A tryptophan on a strand of the target, a bacterial UBP-type domain-containing protein, lies under the heavy-chain loops of an antibody Fv, with acidic residues nearby.

Target sequence: MDLDGACTHINALGAVTRPKKLECEDCIKIGADWVHLRTCQTCGGTRCCDSSPNRHASRHAKSSGHPVVSSAEPGERWLYCYPDDNAAEY

Starting Fv: VH: QVQLQESGPGLVKPSQTLSLTCSFSGFSFRANLATVGWIRQPSGKGLEWLAHIDWSDKTEYNPSLKSRLTISKDTSKNQVSLKITSVTAADTAVYFCAHSRYYDDNRNYWGQGTLVTVSS VL: DIQMTQSTSSLSASVGDRVTITCRASQSISNRLNWYQQKPGKAVKLLIYYASNLRSGVPSRFSGSGSGTDYTLTISSLQQEDFATYFCQQHYSYPWTFGQGTKLEIK

A model of the two together, with the target as the first chain:
Amino acid sequence: MDLDGACTHINALGAVTRPKKLECEDCIKIGADWVHLRTCQTCGGTRCCDSSPNRHASRHAKSSGHPVVSSAEPGERWLYCYPDDNAAEY
Amino acid sequence: QVQLQESGPGLVKPSQTLSLTCSFSGFSFRANLATVGWIRQPSGKGLEWLAHIDWSDKTEYNPSLKSRLTISKDTSKNQVSLKITSVTAADTAVYFCAHSRYYDDNRNYWGQGTLVTVSS
Amino acid sequence: DIQMTQSTSSLSASVGDRVTITCRASQSISNRLNWYQQKPGKAVKLLIYYASNLRSGVPSRFSGSGSGTDYTLTISSLQQEDFATYFCQQHYSYPWTFGQGTKLEIK
Repeated sequence: MDLDGACTHINALGAVTRPKKLECEDCIKIGADWVHLRTCQTCGGTRCCDSSPNRHASRHAKSSGHPVVSSAEPGERWLYCYPDDNAAEY
Repeated sequence: QVQLQESGPGLVKPSQTLSLTCSFSGFSFRANLATVGWIRQPSGKGLEWLAHIDWSDKTEYNPSLKSRLTISKDTSKNQVSLKITSVTAADTAVYFCAHSRYYDDNRNYWGQGTLVTVSS
Repeated sequence: DIQMTQSTSSLSASVGDRVTITCRASQSISNRLNWYQQKPGKAVKLLIYYASNLRSGVPSRFSGSGSGTDYTLTISSLQQEDFATYFCQQHYSYPWTFGQGTKLEIK
């Protein structure tokens, strides 16, 4: 990518990965709820945001080292990098 | 760490224009897809949302006050401004600015507020 | 506009008490409800978002519940630092609106 103002992790992406399902894969396993969804741009998993009780997306980023998520919410076209605390529209 | 600080004139005469400034640190509009808004509280009364502006210059205003409000931002100075025209005693309040990030689902941080008194 | 009503304007309690503060919306708001804590001269603090989710760093003695039009904030064992004014706020539709507040005072 060549997004103005985006960090190197975001601009290292070729194409944005879309969610396979609109659900948090980790919340489903424990019967938990989520607020909004994020799709990991390294492994393609979709997980709940930091406004959700379990914060699975940010936990995954920390444990795996995968730096960038996209919004999985309909109509939203943005990327977020956890290490750099940086976001960009695409 | 997000910080916001309001500044204003303290005292304004009726019919004048009230100008407020919110100076912030710990985020930027573009890099954080940020929104900054204004809320006021008259003495002993409830909170009233006034306006907000986002990273793309999209604005929203409280319809009851929209004809008198203008919100703007200066990203080079990390500031957001609010103007309220034709003020009356009803505009006497503590004015707060508050920040949220579009992607953080309305999590927000507030300044400490600044008192503005409208008096002759 | 969606009106938010906190029926109790002030409430007296002692350290250690269980306290419940209520908030009613004039129409269903689908859990788009925040709870805030306000102390004089201090920045307003978000406690609870989406009706029941505890903000990071807020003590676990705070909890939120409710749905539709009726919501509650509960403090399970009141501490000295919890004496403050508490507001609810809806973010379901513009304009954003707040309850008038419930002041929690030392008995």

Numbering runs sequentially along each chain and follows no antibody scheme. Every structure and effect here comes from computational prediction, without experimental confirmation.

## Candidate 1

The mutation is A to N at heavy-chain position 31, in CDR-H1, where alanine shares a backbone hydrogen bond with target A87. Predicted binding is unaffected, and alanine stays. N31 keeps that bond and adds a backbone bond to target N86. Main-chain contacts probably depend little on this side chain.

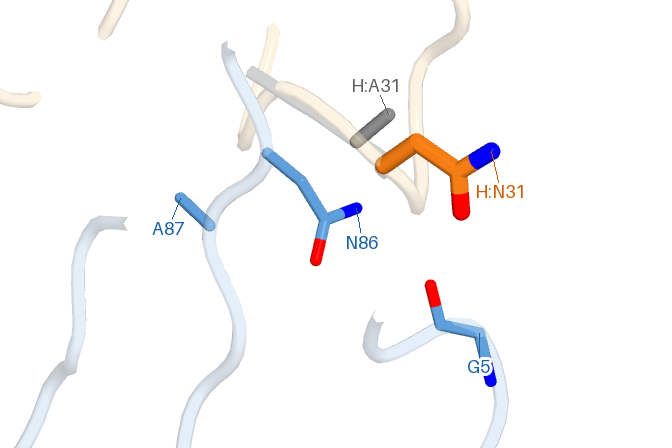
Heavy-chain A to N at position 31, with the old side chain gray, the new one orange, and target G5, N86 and A87 blue. Only one of the repeated predictions is pictured each time, with dashes for its possible hydrogen bonds; only those that persist from model to model count as bonds in the text.

## Candidate 2

Two heavy-chain mutations come together: R to K at position 30 (CDR-H1) and N to E at position 106 (CDR-H3). R30 grazes target D4, G5 and A87, while N106 has no stable partner. After both, the predicted affinity is higher, making this the best design so far. K30 packs against target D4 and forms a salt bridge with it, and E106 pairs with target R55. Charge matching plausibly helps, but neither mutation can be credited alone.

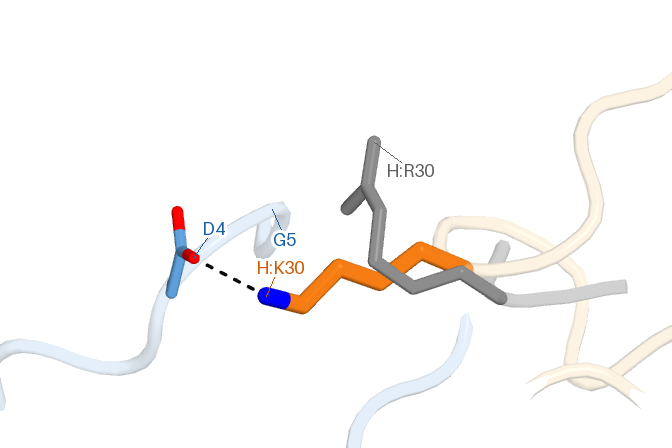
Heavy-chain R to K at position 30, with target D4 and G5.

## Candidate 3

Light-chain CDR-L2 takes N to R at position 53. The asparagine rests against target S51 and hydrogen-bonds to its backbone. In the model, the mutation appears neutral and is not kept. R53 lies against target P53 instead, perhaps an even trade.

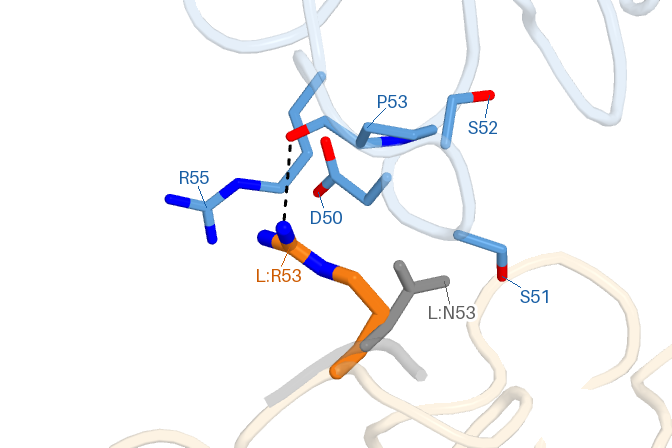
Light-chain N to R at position 53, with target S51, P53 and their neighbours.

## Candidate 4

The mutation is L to Y at heavy-chain position 33, where the CDR-H1 leucine sits against target A87 and E89. Predicted binding suffers greatly, so leucine stays. The complex cannot be placed reliably, leaving the new contacts unknown. Tyrosine may be too large or polar for this spot on the target strand.

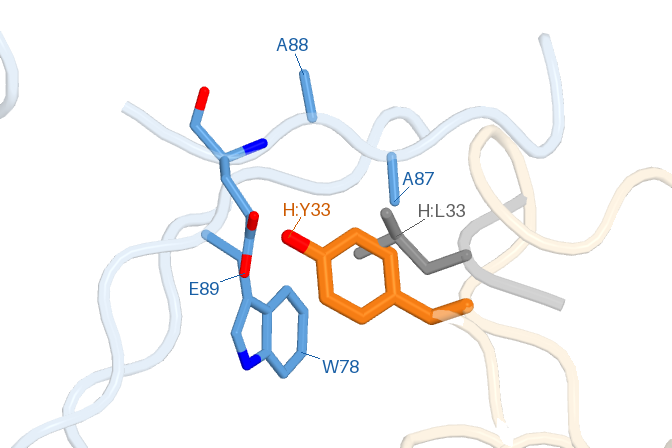
Heavy-chain L to Y at position 33, with target W78, A87, A88 and E89.

## Candidate 5

Light-chain Y to I at position 50 replaces a CDR-L2 ring that touches target V35. Afterwards the computed affinity is about the same, and tyrosine stays. I50 still covers target V35, suggesting that another hydrophobic group can serve. Light-chain R32 gains a hydrogen bond to target H36, while heavy-chain L33 and E106 lose their respective contacts with target E89 and R55.

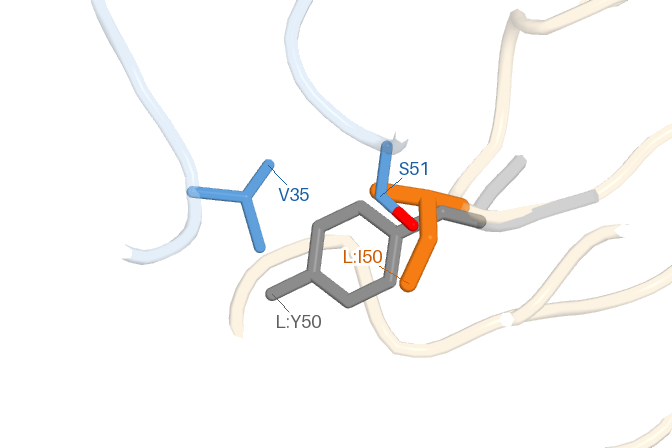
Light-chain Y to I at position 50, with target V35 and S51.

## Candidate 6

Heavy-chain CDR-H2 takes W to R at position 55. The tryptophan lies against target E89 and hydrogen-bonds to it. The mutation appears to compromise modelled binding and is dropped. No dependable pose emerges. Arginine complements glutamate in charge, so the loss suggests that the indole's shape and packing matter more.

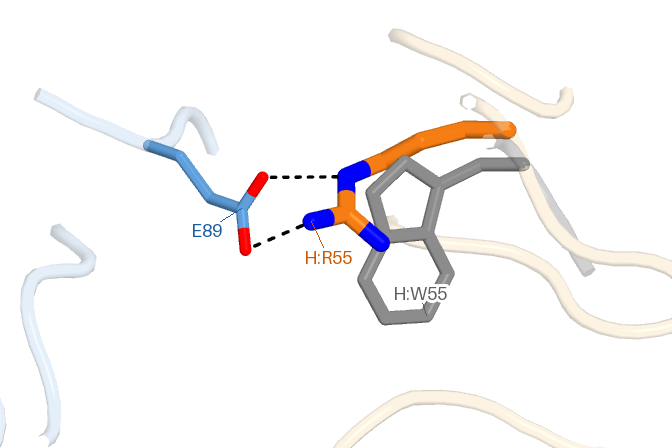
Heavy-chain W to R at position 55, with target E89.

## Candidate 7

The mutation is R to L at heavy-chain position 107, where the CDR-H3 arginine forms a salt bridge with target D85. Predicted binding suffers, and arginine stays. L107 finds no lasting contact, and heavy-chain Y103 comes away from target Y80 and A87. A purely hydrophobic residue probably suits this acidic spot poorly and may unsettle the loop.

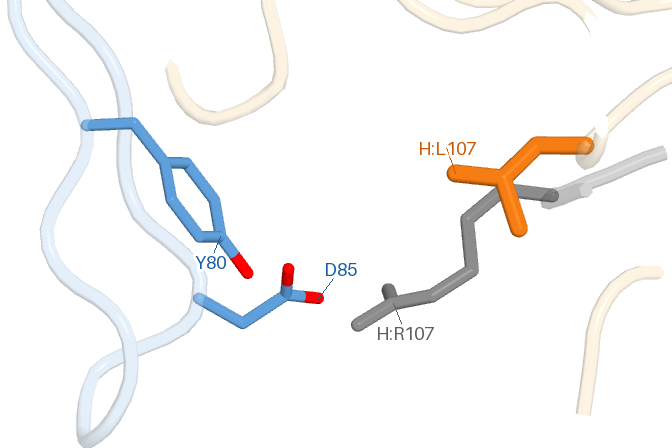
Heavy-chain R to L at position 107, with target Y80 and D85.

## Candidate 8

Light-chain S to I at position 56 alters a CDR-L2 residue that only brushes target R55. After the mutation, the expected affinity is essentially the same, and serine stays. I56 makes equally faint contact, so the position is probably too peripheral to matter much.

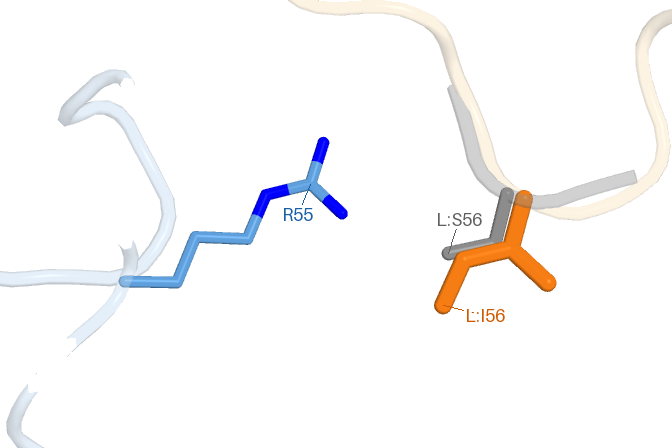
Light-chain S to I at position 56, with target R55.

## Candidate 9

Heavy-chain R to H at position 107 accompanies light-chain Y to E at framework position 49. R107 pairs with target D85, while Y49 touches target S51 and hydrogen-bonds to target R55 and the D50 backbone. The pair appears neutral in the prediction and is not carried forward.

H107 has no steady partner, E49 retains only the S51 packing, and light-chain N53 gains contact with target P53. The contacts do not explain this tolerance. Histidine may be an acceptable polar substitute, or the mutations may offset each other.

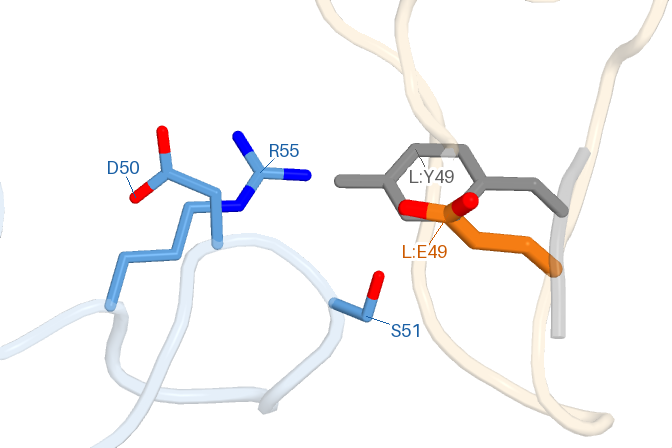
Light-chain Y to E at position 49, with target D50, S51 and R55.

## Candidate 10

Heavy-chain R to Y at position 107 replaces the same partner of target D85. Predicted binding suffers severely, and the mutation is dropped. The pose is too uncertain to read. A bulky, uncharged ring may fit badly where flexible arginine or the smaller histidine can be accommodated.

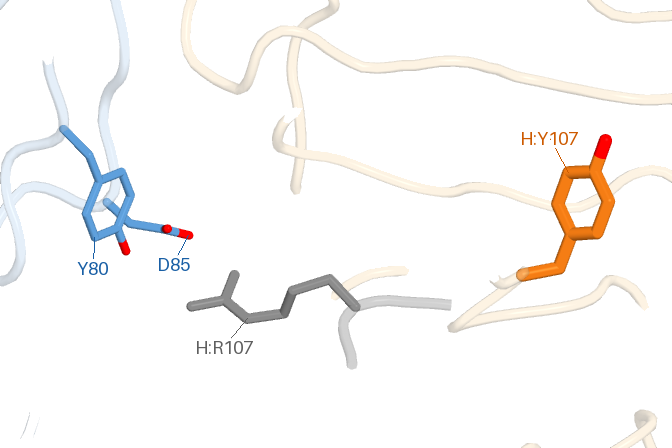
Heavy-chain R to Y at position 107, overlaid on the earlier pose, with target Y80 and D85.

## Candidate 11

Heavy-chain E to R at position 106 reverses the charge that pairs with target R55. After the reversal, the modelled affinity is about the same, and glutamate stays. R106 packs against target D50 and forms a salt bridge there, but sits near the like charge of target R55. With both charges within reach, this position seems to accept either sign.

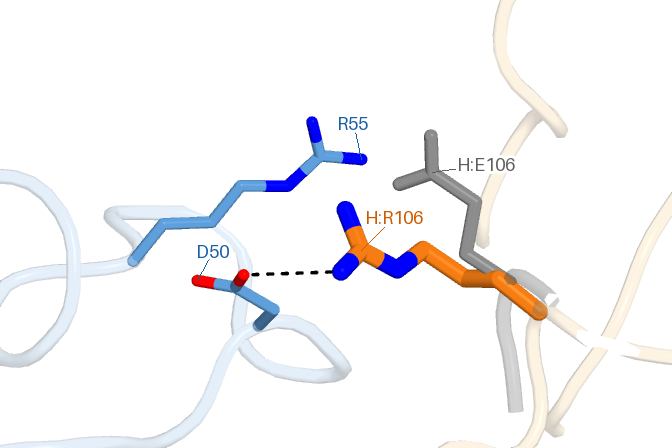
Heavy-chain E to R at position 106, with target D50 and R55.

## Candidate 12

Heavy-chain R to Y at position 107 is combined with light-chain Y to W at position 50. The old residues contact target D85 and V35, respectively. The pair appears to compromise predicted binding heavily, and neither is kept. No reliable arrangement is found. Y107 causes a large loss alone and is the likely cause, leaving the effect of W50 unknown.

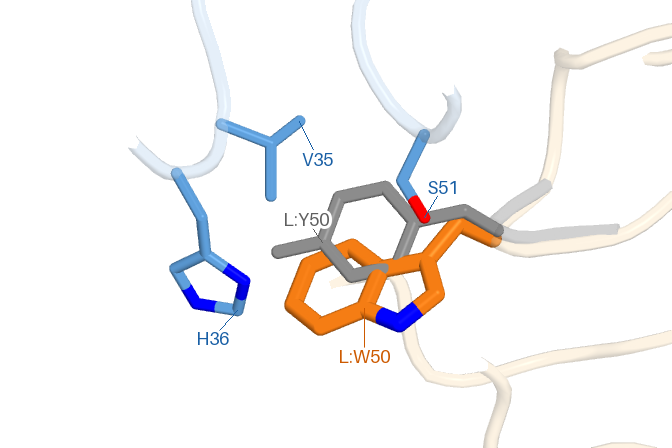
Light-chain Y to W at position 50, overlaid on the earlier pose, with target V35, H36 and S51.

## Candidate 13

The mutation is Y to M at light-chain position 50, where the ring rests on target V35. Computed binding is largely unaffected, and tyrosine stays. M50 only skims target V35 and S51, which suggests that close packing here contributes little.

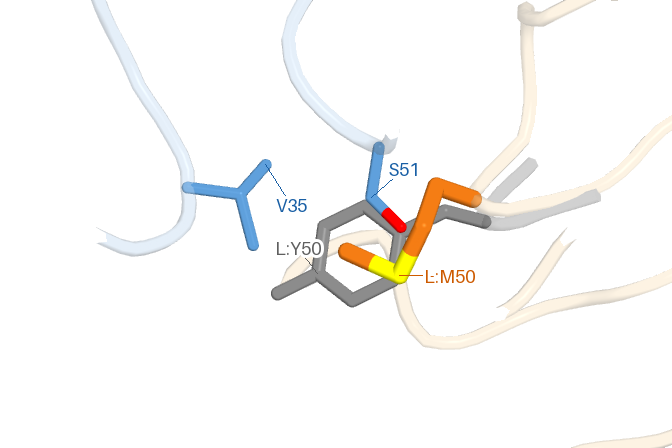
Light-chain Y to M at position 50, with target V35 and S51.

## Candidate 14

Heavy-chain CDR-H1 takes T to V at position 35, where threonine makes no consistent target contact. After the mutation, the predicted affinity is higher, and this becomes the best design so far. The valine has no steady target partner either, and heavy-chain E106 loses its salt bridge to target R55, so contacts do not explain the gain. Replacing a hydroxyl with a methyl may improve packing within the antibody.

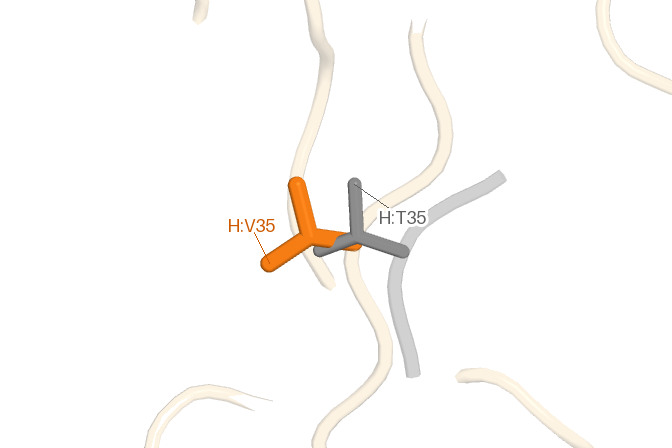
Heavy-chain T to V at position 35, with no target residue close enough to draw.

## Candidate 15

The mutation is Y to I at heavy-chain position 102, in CDR-H3. The tyrosine touches target E76 and W78 in the starting design but has no stable contact in the best design so far. The change appears to boost predicted binding greatly and is carried forward.

I102 packs against target W78, and heavy-chain Y103 gains a hydrogen bond to target D85, although light-chain Y49 loses its bond to the target D50 backbone. The compact hydrophobic side chain probably fits the indole better and helps seat its neighbour.

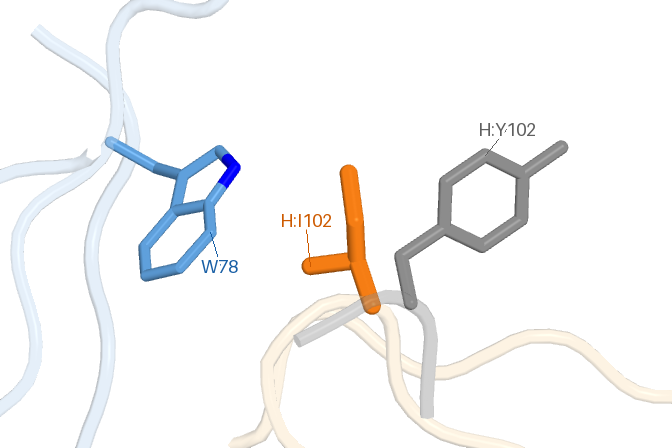
Heavy-chain Y to I at position 102, with target W78.

## Candidate 16

The heavy chain takes L to F at position 33 and I to Y at position 102. Both old residues touch target W78, and L33 also covers target A87 and A88. Predicted binding suffers sharply, and both mutations are dropped.

F33 keeps leucine's contacts and adds target E89, while Y102 trades W78 packing for a hydrogen bond to target E76. Light-chain Y49 regains its bond to target D50, but heavy-chain K30 loses its packing against target D4, and heavy-chain A31 and W55 lose hydrogen bonds to target N86 and E89. Restoring Y102 could account for the drop, so the share of F33 is unresolved.

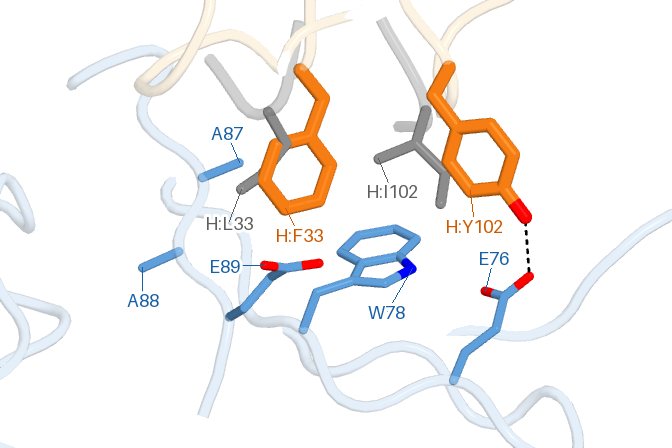
Heavy-chain L to F at position 33 and I to Y at position 102, with target E76, W78, A87, A88 and E89.

## The overall best design

Candidate 15 is the overall best, with a confidently modelled interface and far better predicted binding than the start. It carries heavy-chain K30, V35, I102 and E106.

Final Fv: VH: QVQLQESGPGLVKPSQTLSLTCSFSGFSFKANLAVVGWIRQPSGKGLEWLAHIDWSDKTEYNPSLKSRLTISKDTSKNQVSLKITSVTAADTAVYFCAHSRIYDDERNYWGQGTLVTVSS VL: DIQMTQSTSSLSASVGDRVTITCRASQSISNRLNWYQQKPGKAVKLLIYYASNLRSGVPSRFSGSGSGTDYTLTISSLQQEDFATYFCQQHYSYPWTFGQGTKLEIK

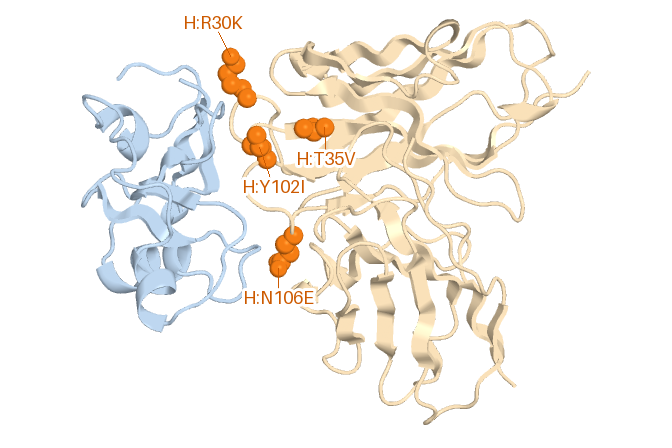
The final complex, with the target pale blue, the binder pale orange, and side chains that differ from the start as orange spheres.

## What this target wants

The predictions favor branched aliphatic side chains against target W78, supplied by heavy-chain L33 and I102 beside the aromatic Y103. Around this patch, heavy-chain R101 and R107 pair with target D85, heavy-chain W55 offers its indole to target E89, and the CDR-H1 backbone bonds to the target strand. They also favor valine at heavy-chain position 35 and the combination of K30 with E106, although position 106 accepts either charge.

The light-chain positions sampled are mostly tolerant. The choices to avoid lie in the heavy chain: tyrosine at 33, 102 or 107, leucine at 107, and arginine at 55.